Engineer: The target is ScpB, a subunit of the bacterial SMC-Scp complex that helps organize chromosomes. We begin with a 70-residue minibinder.

Target sequence: MSNSLKLIIESLLFAASEPLAPRQIHALLPGNDLKEIKDVLQELKNEYEGMKRSFTIKEVAKGYQFRTLPRYRPYISKMLSTTPTRLSRAALETLAIIAYKQPAIRQEVERLRGVDVGGILRVLLKKGLIRIVGRKALPGRPIIYGTTGRFLEFFDLKDLSSLPTLKEIEELGVGEEEP

Starting binder: MNEEIREKLDRLEEILENYNDDDYDEVIDLLQEIVPLIKKMKGGTEDDREEKEIDLIVIWLYRQQFRRFR

Co-folded model of the target and the binder:
């Protein structure tokens, strides 16, 4: 495996502001095989995990990204002097429904929420956490919603299969690590 | 939603409006208190079961905002 390819990919990850998928890297390096790029990404990830540094390479939103370890967040937050953006309870309830029921229409979300969700849907769309997937073949042709890559990044998920099942959630206590 | 659960969620949201790192333990304690309360909720109808499921998902999403991979 070429050491120069590894350093190129490492520099791309370091400079990127968002997770980079292997196909995005391949588009920048068309002379390299996609499998070779994937192998280098996994090698880099394993190397940084073994270094025991304050940061690592994490697979997030079907891409790879440098991330500081959560243990150091209090210090980083002090330097940045910002309150982290977080979602309201209403937004989390709406997002949870869409995440687990997608593809979901507004009517289904409103049934489970018991209130109008138009404003919250607009907020979630604006934040890029949900997207319009299409329209359902029903009277009124209601809009179908689903989650996005931004959703995966926001909750630190590798992909949608990383969402726990309801049984797994019921087995998890707050304060415990996922199995 | 159970009133005790609502009170604890309201307290959590109050803390998060002016969150600082000294509040972390209180946030975790609140989340730990809420889960067993949700698990104790009656699930007599399909709507009640779905509401319980959504509440658990919401608690998990709250946790993900604070307890990412370590």
């Amino acid at each position: 495996m070429s050491n120069s390819l590894k350093l190129i990919i490492e520099s791309l990850l370091f400079a990127a502001s968002e997770p980079l998928a292997p196909r995005q890297i391949h588009a920048l390096l068309p002379g390299n095989d996609l499998k070779e790029i994937k192998d280098v990404l996994q090698e880099l990830k394993n190397e940084y995990e073994g270094m025991k540094r304050s940061f690592t390479i994490k697979e997030v939103a079907k891409g790879y990204q440098f991330r500081t370890l959560p243990r150091y967040r209090p210090y980083i937050s002090k330097m940045l002097s910002t309150t982290p953006t977080r979602l309201s309870r209403a937004a989390l309830e709406t997002l949870a429904i869409i995440a687990y029921k997608q593809p979901a229409i507004r009517q289904e979300v409103e049934r489970l929420r018991g209130v109008d969700v138009g404003g919250i849907l607009r907020v979630l769309l604006k934040k890029g956490l949900i997207r319009i997937v299409g329209r359902k073949a029903l009277p009124g042709r209601p809009i179908i919603y689903g989650t996005t890559g931004r959703f995966l990044e926001f909750f630190d998920l590798k992909d949608l299969s990383s969402l726990p099942t309801l049984k797994e959630i019921e087995e998890l206590g707050v304060g415990e690590e996922e199995p | 939603m159970n009133e005790e659960i609502r009170e604890k969620l309201d307290r959590l949201e109050e803390i998060l409006e002016n969150y600082n790192d000294d509040d972390y333990d209180e946030v975790i304690d609140l989340l730990q208190e809420i889960v067993p309360l949700i698990k104790k909720m009656k699930g007599g109808t399909e709507d009640d079961r779905e509401e319980k499921e959504i509440d658990l998902i919401v608690i998990w999403l709250y946790r993900q905002q604070f307890r990412r991979f370590r």

Where does it sit?

Analyst: The binder's third helix lies across a largely nonpolar target surface that includes Leu92, Ala96, Phe154, Phe155 and Leu166. Its first helix meets target Arg86 and Arg89, and its second reaches target Glu170 and Val174. Every structure and outcome here is a computed prediction, with no experiment behind it.

Engineer: The starting binder is our incumbent, the best design so far. Does changing its lysine 39 to histidine affect binding?

Analyst: It doesn't appear to in the prediction, so the incumbent stays. In the second helix, histidine lies against target Glu170 and hydrogen-bonds to its backbone just as lysine does, which probably explains the tie.

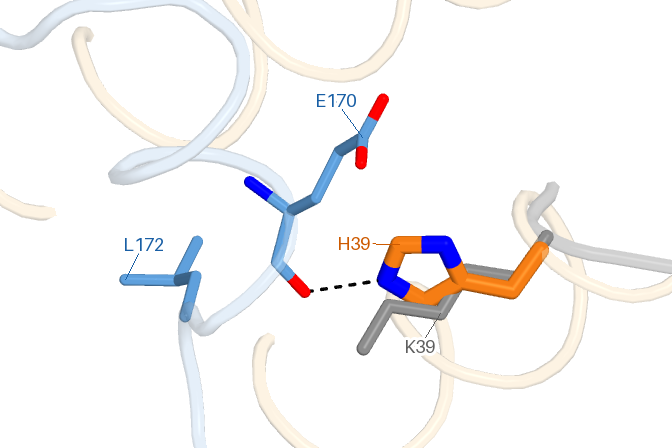
Lysine 39 to histidine near target Glu170 and Leu172, with the old side chain gray, the new one orange and target residues blue. Here and below, any dashes link polar atoms that lie close in one sampled model; the discussion ignores those that don't recur across predictions.

Engineer: What is your estimate for isoleucine 59 to methionine?

Analyst: Binding weakens, by this estimate, and we keep isoleucine. This third-helix residue only grazes target Val174, yet methionine leaves the binder without a reliable placement. So faint a contact doesn't explain the loss.

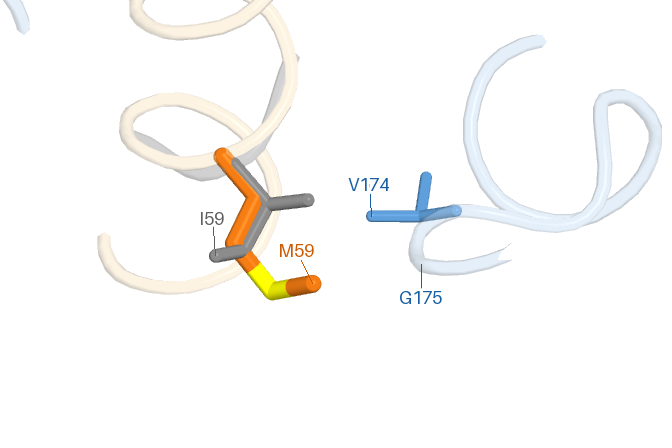
Isoleucine 59 to methionine near target Val174 and Gly175.

Engineer: Better, worse or tie for leucine 31 to glutamine, tryptophan 60 to asparagine and phenylalanine 66 to tryptophan?

Analyst: Predicted worse, with no dependable binding arrangement, so all are dropped. In the incumbent, Leu31 touches target Val174, Trp60 rests against target Leu157, Pro164 and Ile169, and Phe66 skims target Arg73. A small, polar asparagine is unlikely to cover that oily patch as tryptophan does, but the changes aren't separated.

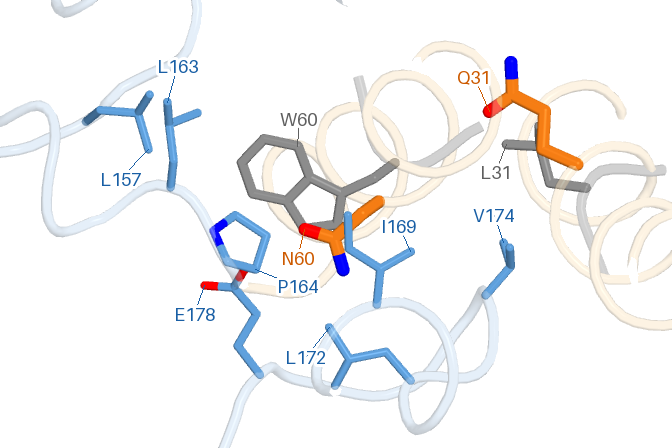
Tryptophan 60 to asparagine and leucine 31 to glutamine near target Leu157, Pro164, Ile169 and Val174.

Engineer: Tell me whether leucine 56 to glutamine affects binding.

Analyst: It seems to: predicted binding weakens, and leucine stays. It leans from the third helix against target Glu170, whereas the glutamine design has no clear placement. Even beside a charged residue, a nonpolar side chain may be useful for covering the carbon portion.

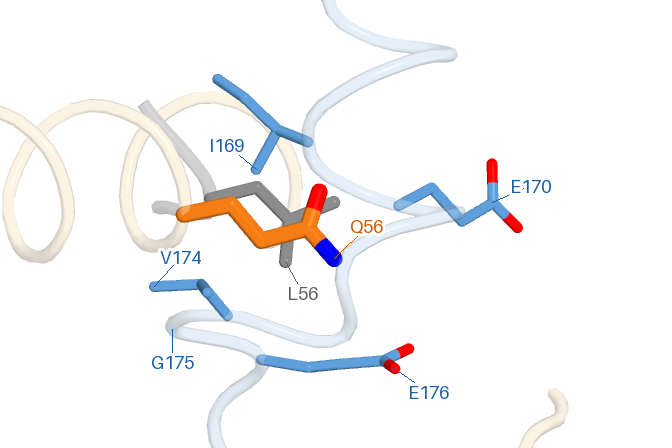
Leucine 56 to glutamine near target Ile169 and Glu170.

Engineer: Would arginine 63 to methionine with phenylalanine 69 to leucine strengthen, weaken or preserve binding?

Analyst: Roughly preserve it, by this estimate, so the incumbent holds. Methionine keeps arginine's contact with target Val174 but loses its hydrogen bond to the target's Gly173 backbone. Near the binder's end, leucine touches target Arg73, where phenylalanine has no steady partner. Gain and loss may cancel.

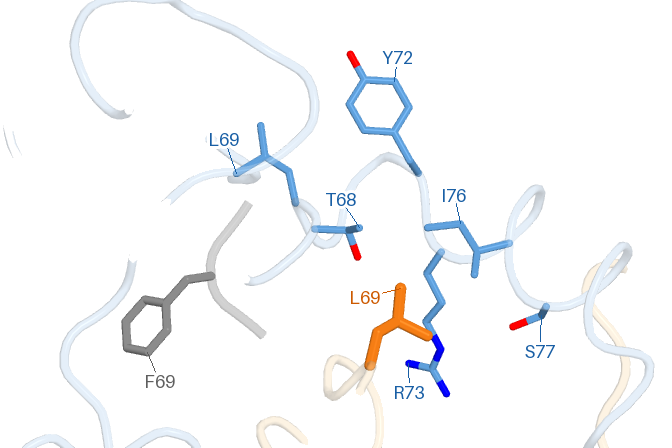
Phenylalanine 69 to leucine near target Tyr72, Arg73 and Ile76.

Engineer: How would you tag leucine 16 to methionine with lysine 52 to arginine?

Analyst: Better, as modelled, and this becomes the incumbent. In the first helix, methionine meets target Arg86 as leucine does. In the third, arginine forms a salt bridge to target Glu170, where lysine has no lasting contact. Arginine's longer reach may help, though neither change stands alone, and binder Leu31 loses target Val174.

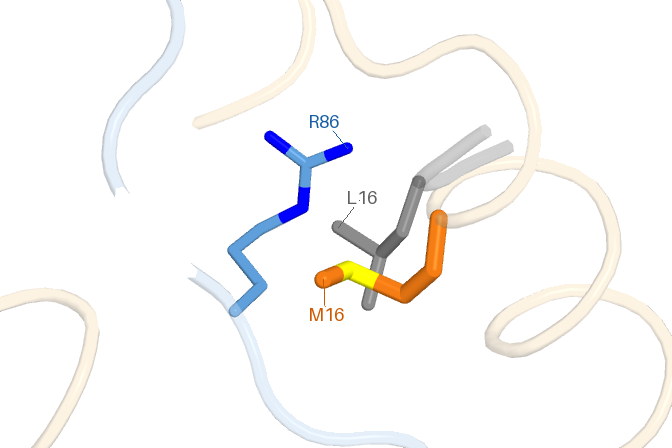
Leucine 16 to methionine near target Arg86.

Engineer: Is binding affected by aspartate 21 to leucine, glutamate 53 to aspartate and valine 58 to phenylalanine?

Analyst: Not appreciably, in the prediction, and none is kept. Leu21 still touches target Pro74 but cannot make aspartate's polar links to target Arg73 and Ser77. Position 53 trades target Leu166 for a hydrogen bond to target Tyr100. The bulkier Phe58 adds target Arg89 to valine's contacts with target Leu92 and Glu93. These exchanges may balance out.

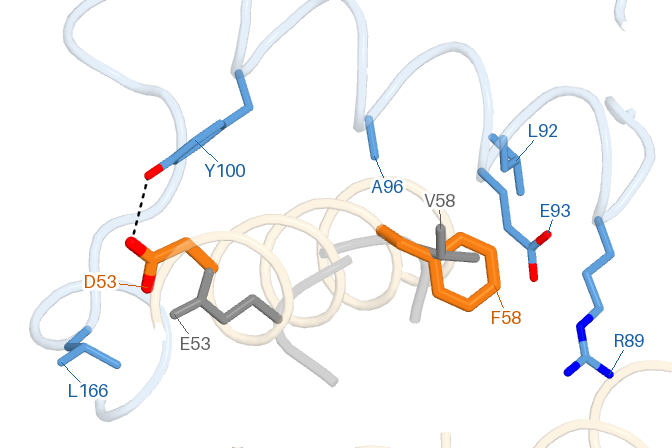
Valine 58 to phenylalanine and glutamate 53 to aspartate near target Arg89, Leu92, Glu93 and Tyr100.

Engineer: Give me your estimate for leucine 56 to methionine, glutamine 65 to isoleucine and arginine 70 to glutamate.

Analyst: Binding weakens sharply, by this estimate, with no trustworthy placement, so the incumbent remains. There, Leu56 contacts target Glu170, Gln65 hydrogen-bonds to the target's Leu87 backbone beside Phe154 and Phe155, and the terminal Arg70 bonds to the target's Ala16 backbone. Neither isoleucine nor glutamate can donate those side-chain bonds, but no single change can be blamed.

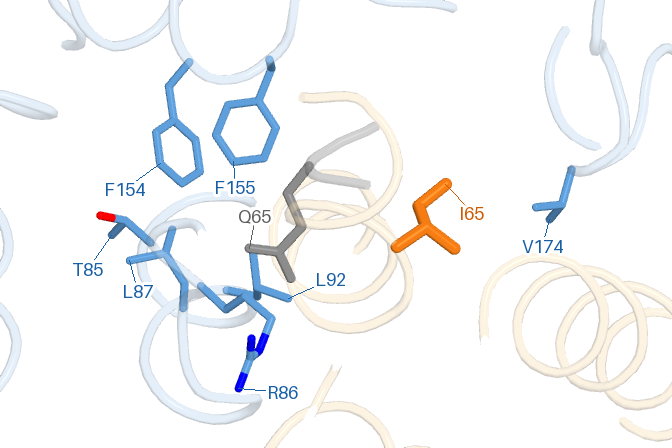
Glutamine 65 to isoleucine near target Leu87, Phe154 and Phe155.

Engineer: Tag leucine 61 to methionine as better, worse or tie.

Analyst: Predicted better, making it the incumbent. Here leucine touches target Ala96 and Phe155 from the third helix. Methionine keeps those and adds target Leu92, Leu95 and Phe151. Its longer, flexible chain probably fills this hydrophobic pocket more fully.

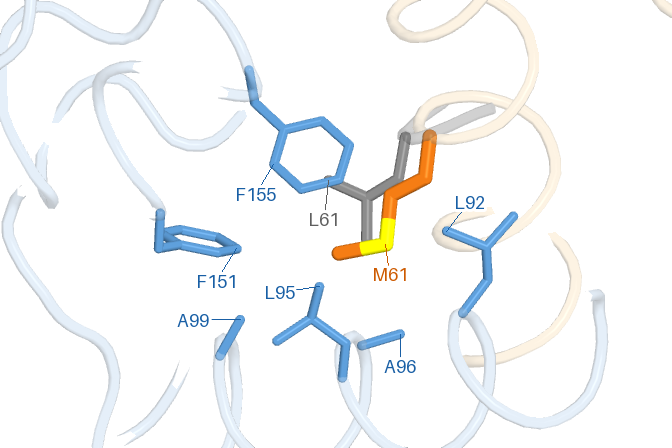
Leucine 61 to methionine among target Leu92, Leu95, Ala96, Phe151 and Phe155.

Engineer: Does glutamine 65 to methionine affect binding?

Analyst: It seems to: predicted binding improves, and we carry it forward. Glutamine's hydrogen bond to the target's Leu87 backbone goes, but methionine nestles among target Leu87, Leu92, Phe154 and Phe155, although binder Met61 loses target Phe151. A flexible nonpolar chain appears to suit this spot. The earlier isoleucine is nonpolar too, but it is branched and comes with other changes.

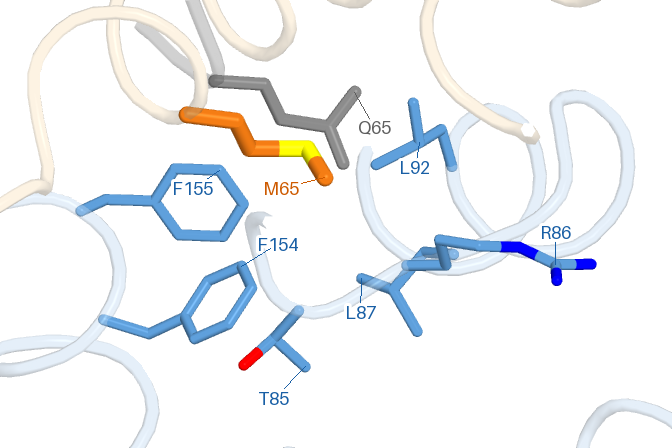
Glutamine 65 to methionine among target Leu87, Leu92, Phe154 and Phe155.

Engineer: What do you expect from glutamine 32 to isoleucine with arginine 67 to tryptophan?

Analyst: About the same binding, by this estimate, so neither is adopted. Ile32 meets target Val174, where glutamine only brushes target Gly175. Trp67 keeps target Pro70 and adds Gly175, but gives up arginine's salt bridge to target Glu178. The extra packing may merely offset the lost charge pair.

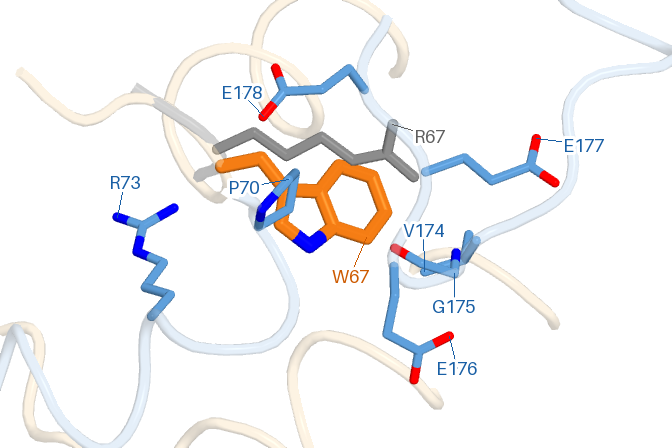
Arginine 67 to tryptophan near target Pro70, Gly175 and Glu178.

Engineer: Which tag fits glutamate 17 to glutamine, leucine 56 to arginine and valine 58 to glycine?

Analyst: Far worse, as modelled, with no credible arrangement, and all are discarded. The incumbent's Glu17 hardly reaches target Arg86, but its Leu56 covers target Ile169 and Glu170, and its Val58 covers target Leu92 and Glu93. Arginine puts charge beside a nonpolar residue, while glycine removes a side chain and tends to loosen helices. Either could contribute.

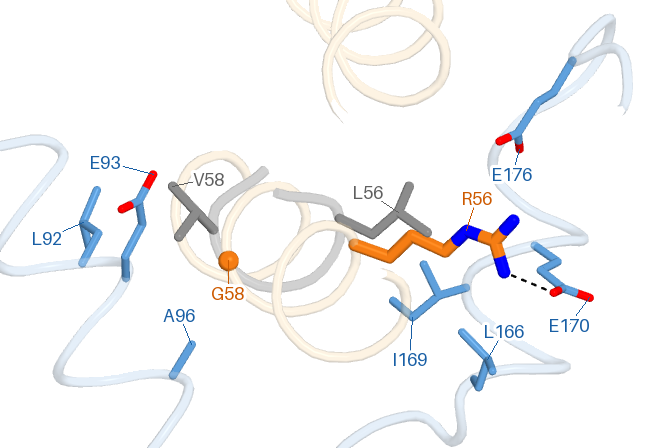
Leucine 56 to arginine and valine 58 to glycine near target Leu92, Glu93, Ile169 and Glu170.

Engineer: Tell me whether glutamate 13 to arginine, aspartate 21 to glutamate and arginine 68 to leucine affect binding.

Analyst: They seem to: predicted binding weakens, so the incumbent stands. Position 13 loses its hold on target Arg89, perhaps through like-charge repulsion. Glu21 keeps target Pro74 but loses hydrogen bonds to target Ser77 and Lys78. Leu68 cannot make arginine's bond to the target's Phe154 backbone. Any of these losses could matter.

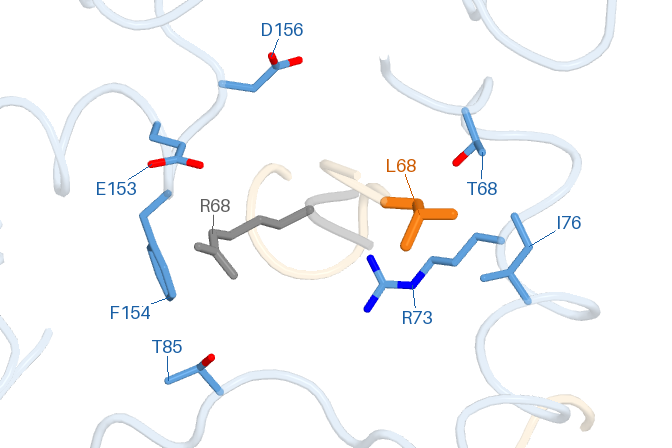
Arginine 68 to leucine near target Arg73, Phe154 and Asp156.

Engineer: Does aspartate 21 to arginine with arginine 52 to lysine strengthen, weaken or preserve binding?

Analyst: It roughly preserves it, by this estimate, and the incumbent is unchanged. Arg21 still touches target Pro74, but loses aspartate's hydrogen bonds and sits near the like-charged target Lys78. Lys52 drops the salt bridge to target Glu170. These contacts don't explain a tie, which cautions against crediting that bridge for the earlier gain.

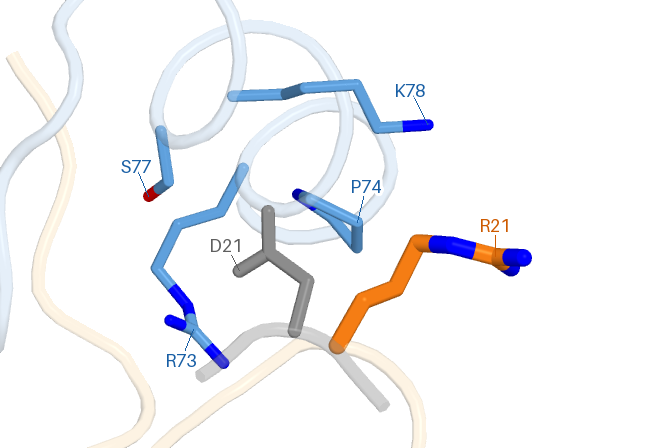
Aspartate 21 to arginine near target Pro74, Ser77 and Lys78.

Engineer: Better, worse or tie for lysine 39 to tyrosine, tryptophan 60 to asparagine and phenylalanine 66 to glutamate?

Analyst: Predicted far worse, with the binder's position unresolved, so none is kept. In the incumbent, Lys39 touches target Glu170, Phe66 grazes target Arg73, and Trp60 spans target Phe155, Leu157, Leu163, Pro164 and Ile169. Both designs with asparagine there fare poorly, suggesting that the large ring matters, though the change is never isolated.

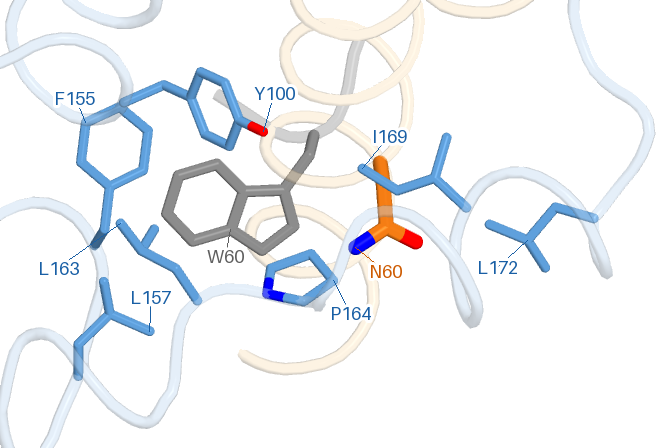
Tryptophan 60 to asparagine near target Phe155, Leu157, Leu163, Pro164 and Ile169.

Engineer: Does glutamine 64 to tyrosine affect binding?

Analyst: It doesn't appear to in the prediction, so glutamine stays. The ring keeps contact with target Phe155 and adds target Phe154, Asp156 and Pro179, but glutamine's hydrogen bond to the Phe155 backbone disappears. Broader contact may only compensate for that bond.

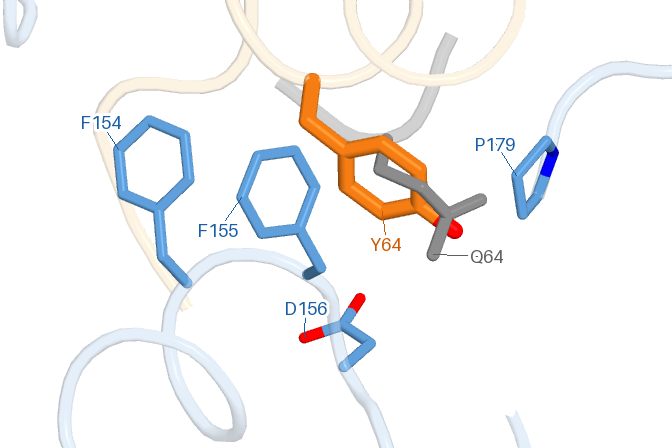
Glutamine 64 to tyrosine near target Phe154, Phe155, Asp156 and Pro179.

Engineer: What is your estimate for arginine 6 to aspartate, isoleucine 28 to leucine and arginine 68 to lysine?

Analyst: Binding strengthens, by this estimate, and all enter the incumbent. Asp6 forms a salt bridge with target Arg89, which the like-charged arginine scarcely touches. Lys68 keeps the bond to the target's Phe154 backbone and adds a salt bridge to target Asp156. Position 28 has no steady contact either way. Better charge matching is plausible, but the credit can't be divided.

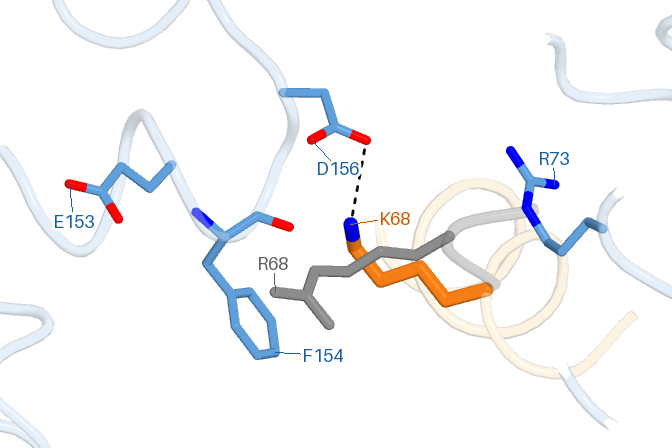
Arginine 68 to lysine near target Phe154 and Asp156.

Engineer: Tag the design with valine 35 to leucine, isoleucine 57 to proline and phenylalanine 69 to leucine.

Analyst: Better, as modelled, so it replaces the incumbent. Leu35 keeps target Gly173 but loses Glu170, Pro57 keeps target Tyr100 and Leu166 but loses Ala96, and Leu69 touches target Pro84 as phenylalanine does. Proline usually strains a helix, and these contacts don't explain the gain. A small shift may help, since binder Arg52 and Glu53 pick up salt bridges to target Glu170 and Lys101, though others are lost.

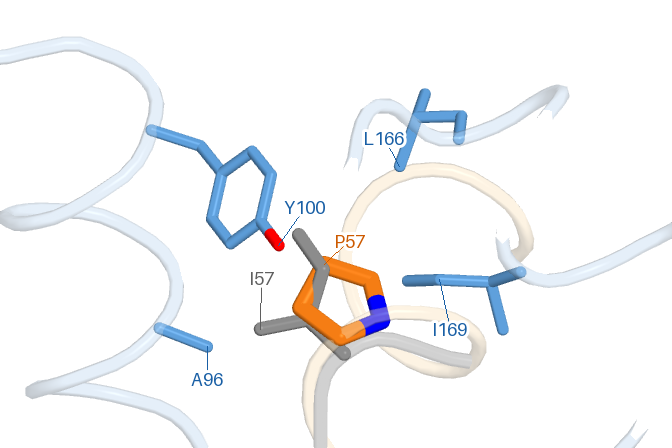
Isoleucine 57 to proline near target Ala96, Tyr100 and Leu166.

Engineer: Which design is best overall?

Analyst: That one, with a confidently modelled interface and far better predicted binding than the start. Its new residues are Asp6, Met16, Leu28, Leu35, Arg52, Pro57, Met61, Met65, Lys68 and Leu69.

Final binder: MNEEIDEKLDRLEEIMENYNDDDYDEVLDLLQEILPLIKKMKGGTEDDREEREIDLPVIWMYRQMFRKLR

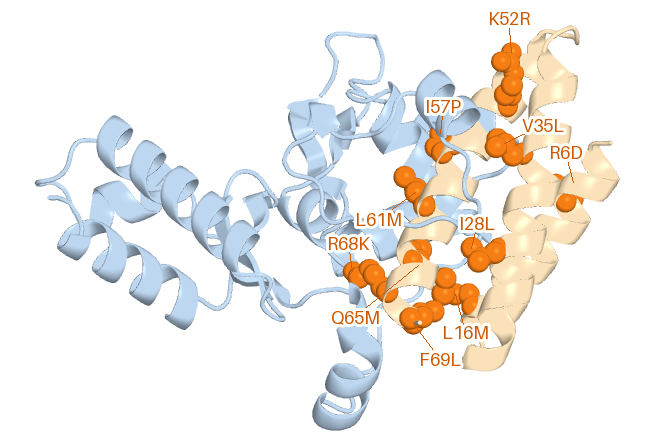
The whole final complex, with the target pale blue, the binder pale orange and side chains that differ from the start as orange spheres.

Engineer: What does this target want from a binder?

Analyst: The predictions favor a nonpolar face on the third helix. The clearest gains are flexible methionines at binder positions 61 and 65, against the target surface around Leu92, Phe154 and Phe155. They also favor keeping binder Leu56 beside target Ile169 and Glu170, Ile59 beside target Val174 and, less directly, the large Trp60 against target Leu157 and Pro164.

Around that core, with evidence only from combined changes, they favor acidic residues at binder positions 6 and 13 facing target Arg89, and a basic hydrogen-bond donor at 68 near target Phe154. They disfavor glutamine at 56 and methionine at 59 and, more tentatively, asparagine at 60, glycine at 58 and arginine at 13. Extra bulk that costs a polar contact, as at 64, brings no predicted benefit.